Designing a minibinder against the ferredoxin reductase CarAd

A phenylalanine on a strand of the target has aromatic and aliphatic binder side chains gathered around it, while binder strands form backbone hydrogen bonds along the neighboring stretches of chain. The target is the ferredoxin--NAD(P)(+) reductase CarAd from Methylibium, possibly just one domain of it, and the binder has 68 residues. All structures and outcomes here are computed predictions, not assay results.

Target sequence: MSNLPNVEGEWHFQVRRVHGGNGSNTLFDQLHIGDQITLDGPFGMAYLREDSARDVVCIAGGSGLAPMVSIARAMANAGQLASRRLHFFYGARTQHDVCGEALLESLPGFGDRIRYYPAISSTQEQDSHSWNGRVGFIHEYVEEVLGADLHGHDYYMAGPPPMIQAVLDTLQTRHKVDKSQIYFDRFF

Starting binder: RLRRLRITATFEVVRRDPDDPDVVYLSVPREQLPDLPPAGLGSLGARILGSERVRATPVPPEEVRRRR

Each variant is built on and compared with the current lead, initially the starting binder. Changes always refer to binder residues.

We begin with T57->R in strand 4, where the threonine pairs its backbone with target Q14 and packs against target A66. Predicted binding is weaker. The arginine keeps the pairing but turns to Q14 in place of A66, and backbone bonds from binder residues 40 to 42 disappear. A long side chain probably fits poorly here.

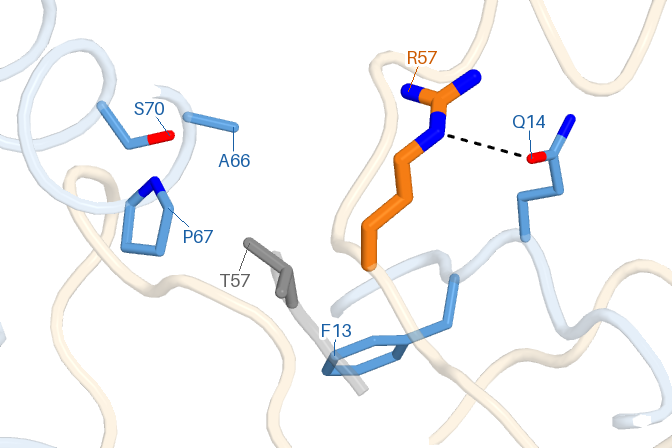
T57->R near target Q14 and A66, with the old side chain gray, the new one orange and target residues blue. The close-ups each come from a single predicted structure, whose polar contacts are dashed; only those that persist from model to model count as bonds in the text.

T8->R replaces a strand 1 threonine that hydrogen-bonds to and rests against target D40. The change is predicted to stabilize the complex and gives us a new lead. Arginine keeps the packing and forms a salt bridge with D40, so charge complementarity is the likely benefit.

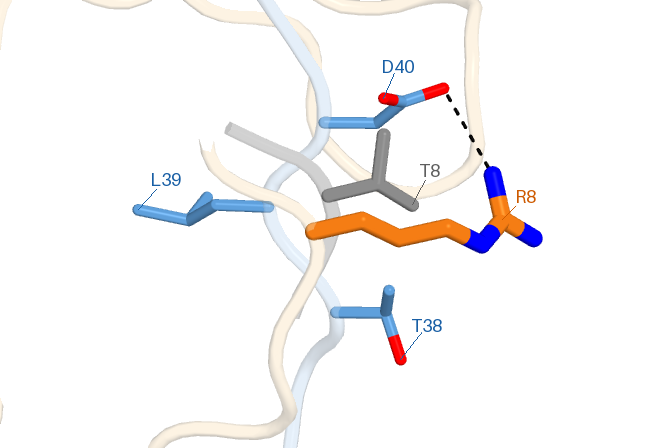
T8->R beside target T38, L39 and D40.

P38->N + R47->M alters a loop proline that grazes target W11 and a strand 3 arginine whose backbone pairs with target D40. The modelled interface deteriorates. The asparagine finds no steady partner, while the methionine backbone pairs with target Q14 and R16 instead. That suggests a rearranged pose, which either change could have caused.

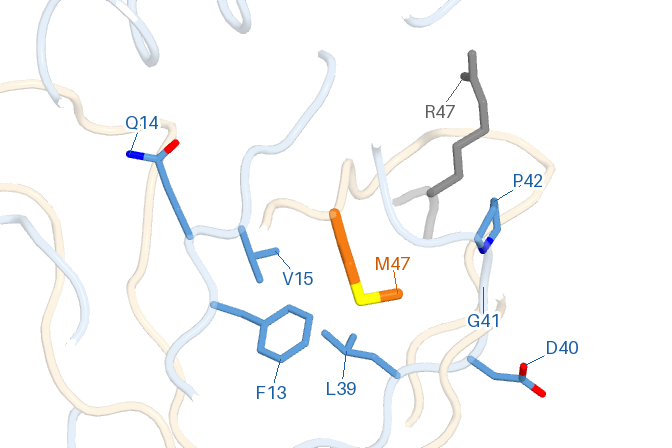
R47->M near target Q14, L39 and G41, with the old binder laid onto the new pose.

L41->Y changes a loop leucine that touches target F43 and bonds through its backbone to target S70. Predicted binding is about the same, so the leucine stays. Tyrosine gives up those contacts and packs on target Y47, apparently an even trade.

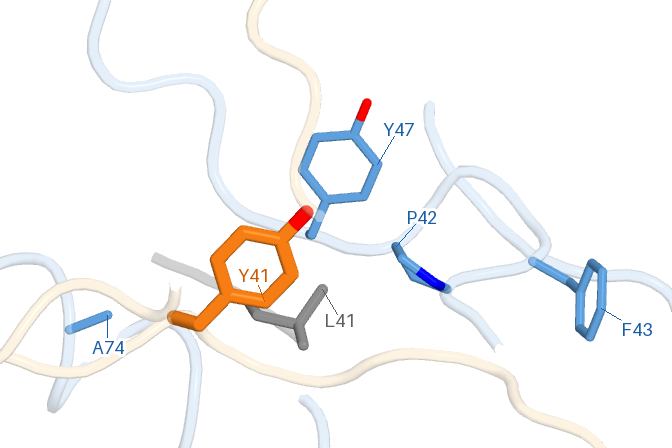
L41->Y near target F43 and Y47.

In strand 3, A46->K replaces an alanine that only brushes target L39, D40 and G41. This variant is a poorer predicted binder. The lysine makes no lasting contact, and backbone bonds to target L48 and S70 are lost. Its length or charge may unsettle the strand and the preceding loop.

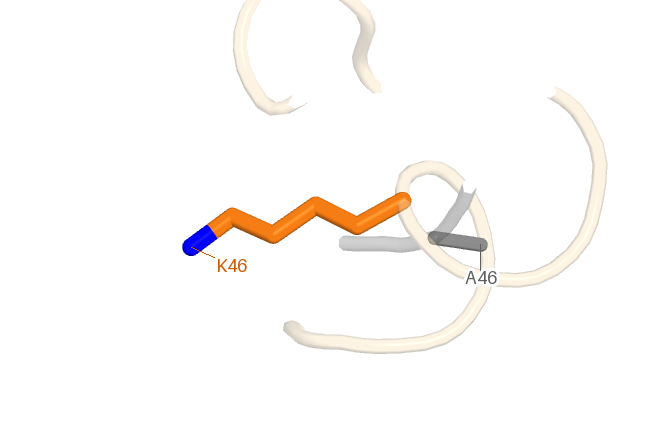
A46->K with the old binder laid onto the new pose and no target residue close enough to draw.

R53->V acts on strand 4, where the arginine pairs its backbone with target V18 and leans on target F188. It is predicted to be harmless but brings no gain, and is set aside. Valine keeps the pairing and packs on V18, so the positive charge seems dispensable.

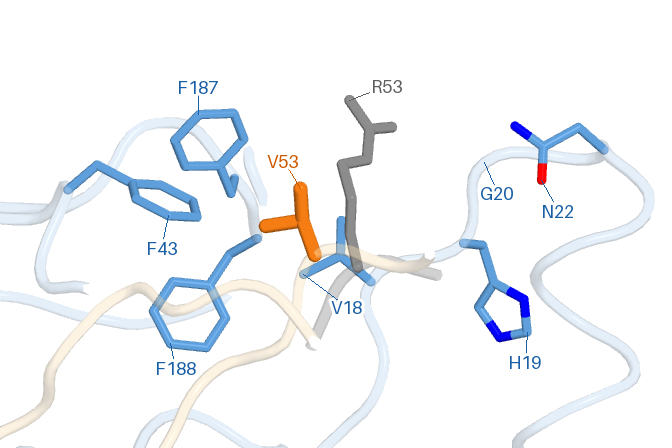
R53->V near target V18, F187 and F188.

E63->R reverses the charge of a helix residue that forms a salt bridge with target R73. The change is predicted to destabilize the complex. The arginine only skims target Q14, and the bridge from binder R8 to target D40 also goes. Replacing attraction to R73 with repulsion is the simplest explanation.

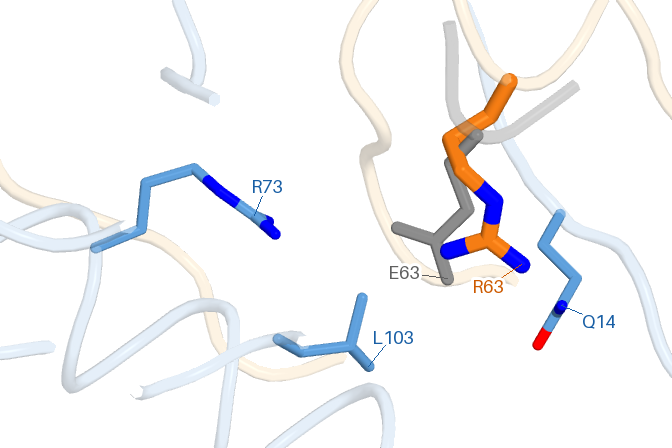
E63->R near target Q14, R73 and L103.

R55->K modifies a strand 4 arginine that pairs its backbone with target R16, sits near that residue's like charge, hydrogen-bonds to target S63 and packs on target F187. Predicted binding weakens. Lysine retains only the backbone pairing, presumably carrying an awkward charge without the contacts that offset it.

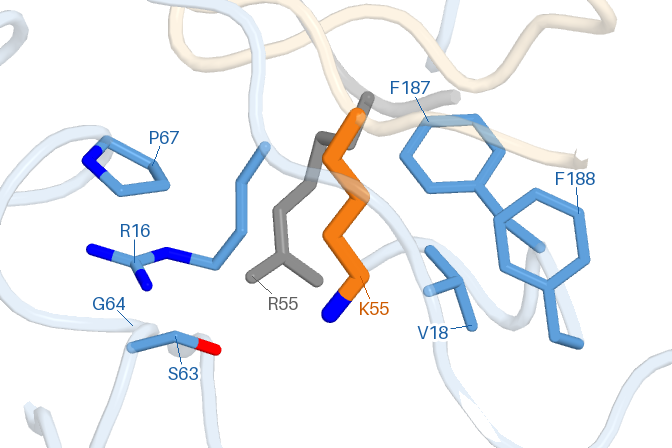
R55->K near target R16, S63 and F187.

A39->W + R55->I changes that same arginine along with a loop alanine in faint contact with target A74. The modelled interface improves, and both changes enter the current lead. Tryptophan packs on target L4. Isoleucine keeps the backbone pairing and packs on target V18 and F187, with no charge beside R16. Either could account for the gain, since neither is tested alone.

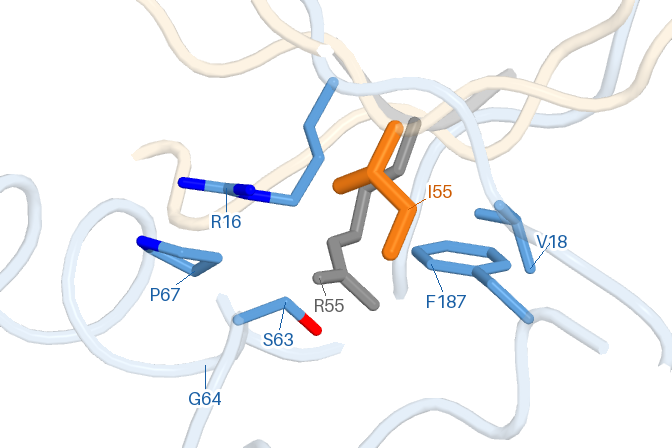
R55->I near target R16, V18 and F187.

D20->R replaces a loop aspartate that forms a salt bridge with target R16. This is predicted to be harmful. The new arginine puts positive charge beside R16, and contacts gained elsewhere, including with target N6 and E10, apparently cannot compensate.

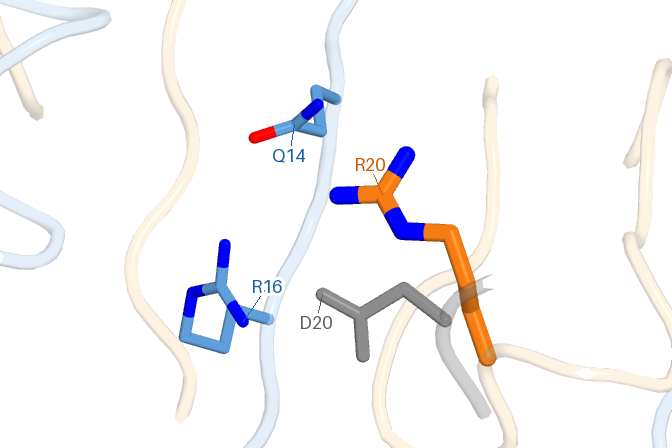
D20->R near target Q14 and R16.

Y25->F removes the hydroxyl from a strand 2 tyrosine that packs on and hydrogen-bonds to target Q14. Predicted binding hardly moves, and we keep the tyrosine. The ring still lies against Q14, suggesting that the hydrogen bond adds little.

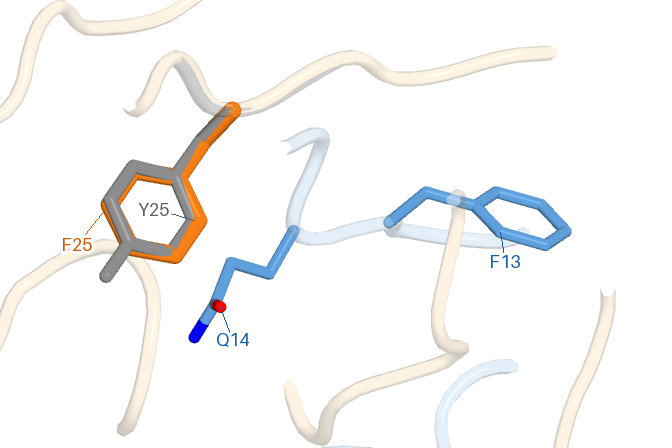
Y25->F beside target F13 and Q14.

G40->L adds a side chain to a loop glycine whose backbone bonds to target L48. The result is a far poorer predicted binder. Leucine reaches target Y47, but the L48 bond is lost, as is the one between binder G42 and target A46. The loop probably needs glycine's small size or backbone freedom.

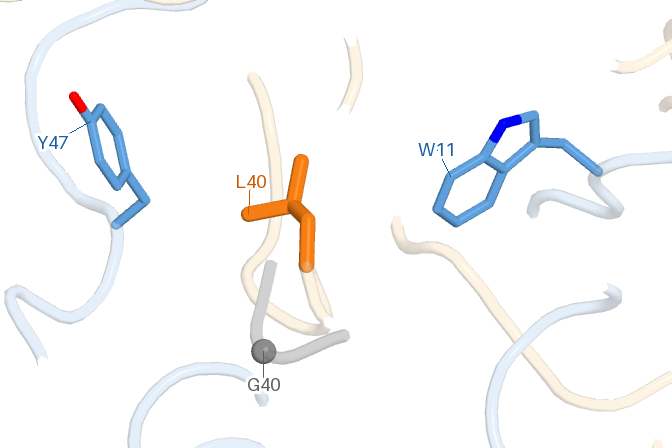
G40->L near target W11 and Y47, with the old binder laid onto the new pose.

V28->P falls in strand 2, where valine pairs its backbone with target W11. The complex is predicted to be less stable. Proline touches target E10, W11 and H12, but the pairing goes, along with that between binder R30 and target G9. Proline's lack of an amide hydrogen is a likely cause.

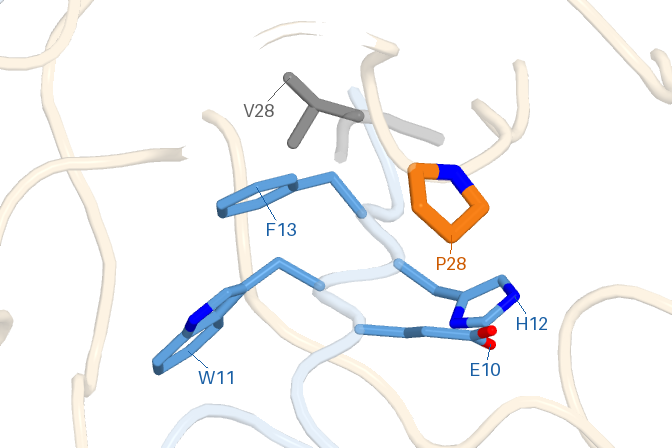
V28->P beside target E10, W11 and H12.

F11->W + D22->G involves two binder segments. The strand 1 phenylalanine packs on target F13 and L39 and pairs with target I37. The loop aspartate makes a backbone bond and a salt bridge to target R17 and a hydrogen bond to target H19. Predicted binding is weaker. Tryptophan preserves the old contacts, whereas glycine keeps only the backbone bond. The lost aspartate is the natural suspect, though the larger ring could contribute.

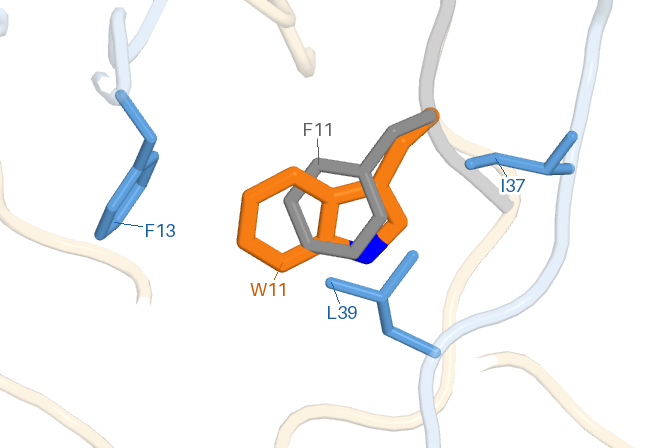
F11->W near target F13, I37 and L39.

A56->V enlarges a strand 4 alanine resting on target F13. The change is predicted to be neutral and is not kept. Valine also reaches target V15, so there seems to be room, but little reward for filling it.

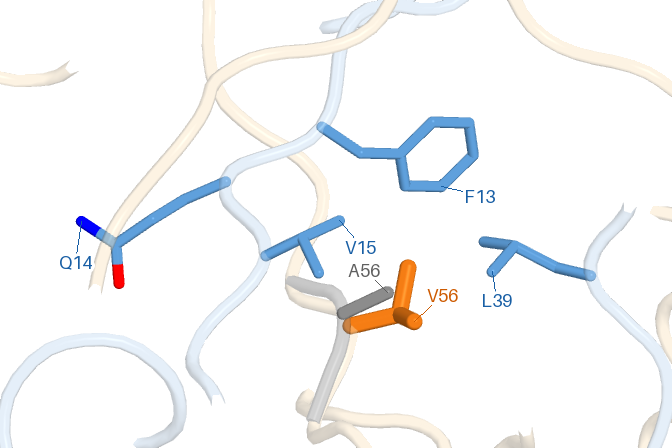
A56->V near target F13 and V15.

R53->D returns to the arginine paired with target V18, which in the current lead also packs on target F188 and hydrogen-bonds to the backbone of target F187. The modelled interface deteriorates sharply. Aspartate keeps the pairing, touches V18 and bonds to the backbone of target N22, but loses both phenylalanines. Valine was tolerated in an earlier lead without the F188 contact, so a negative charge in this largely nonpolar spot is the likelier problem.

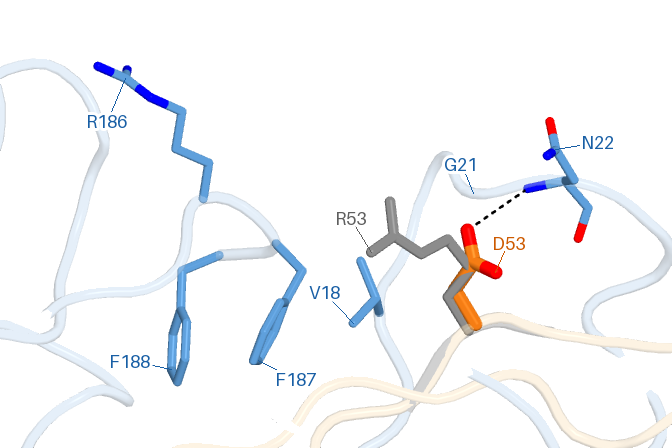
R53->D near target V18, N22, F187 and F188.

L41->I revisits the loop leucine whose backbone bonds to target S70. It is predicted to be helpful and joins the current lead. Isoleucine keeps that bond and packs on target M45, while binder S43 gains a backbone bond to target A46. Its branched shape may seat the loop better than leucine or tyrosine does.

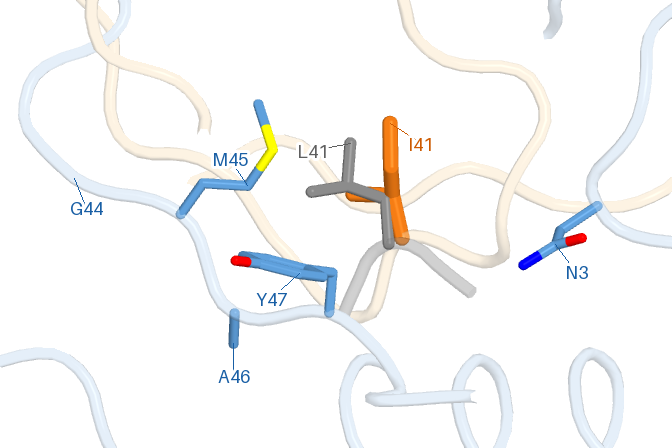
L41->I near target M45, A46 and Y47.

The best design overall carries T8->R + A39->W + L41->I + R55->I. It is a far better predicted binder than the start, and its interface is modelled with confidence. In this model, binder W39 lies on target Y47 and the salt bridge from binder R8 is absent, so those side-chain pairings deserve some caution.

Final binder: RLRRLRIRATFEVVRRDPDDPDVVYLSVPREQLPDLPPWGIGSLGARILGSERVIATPVPPEEVRRRR

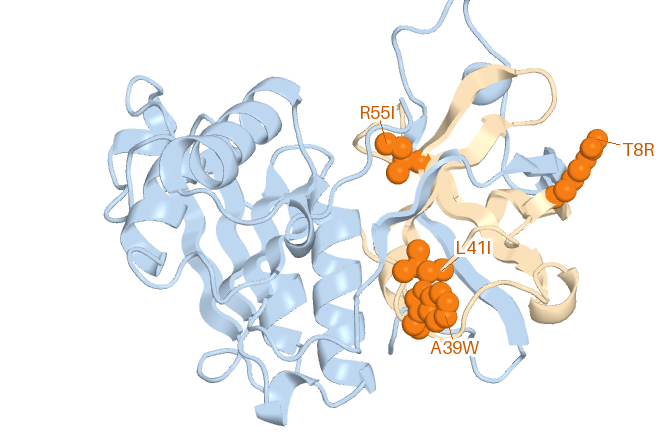
The final complex, with the target pale blue, the binder pale orange and side chains that differ from the start as orange spheres.

For this target, the predictions favor extensive backbone pairing, with binder strands 2 and 4 following target W11 to V18 and strands 1 and 3 following roughly G34 to A46. Nonpolar binder residues F11, L26, L33, A56 and P58 cover target F13 and the surface around it. The loop before strand 3 does best with glycine at 40 and isoleucine at 41. Isoleucine at 55 and tryptophan at 39 are favored as a pair.

The predictions also favor complementary charges: acidic binder residues at 20 and 63 facing target R16 and R73, probably another at 22 facing R17, and arginine at 8 near D40. Binder positions 25, 53 and 56 tolerate the nonpolar replacements tried. They disfavor reversing those acidic charges, aspartate at 53, proline at 28, lysine at 55, and long or bulky side chains at 40, 46 and 57, where the modelled losses include backbone bonds to the target.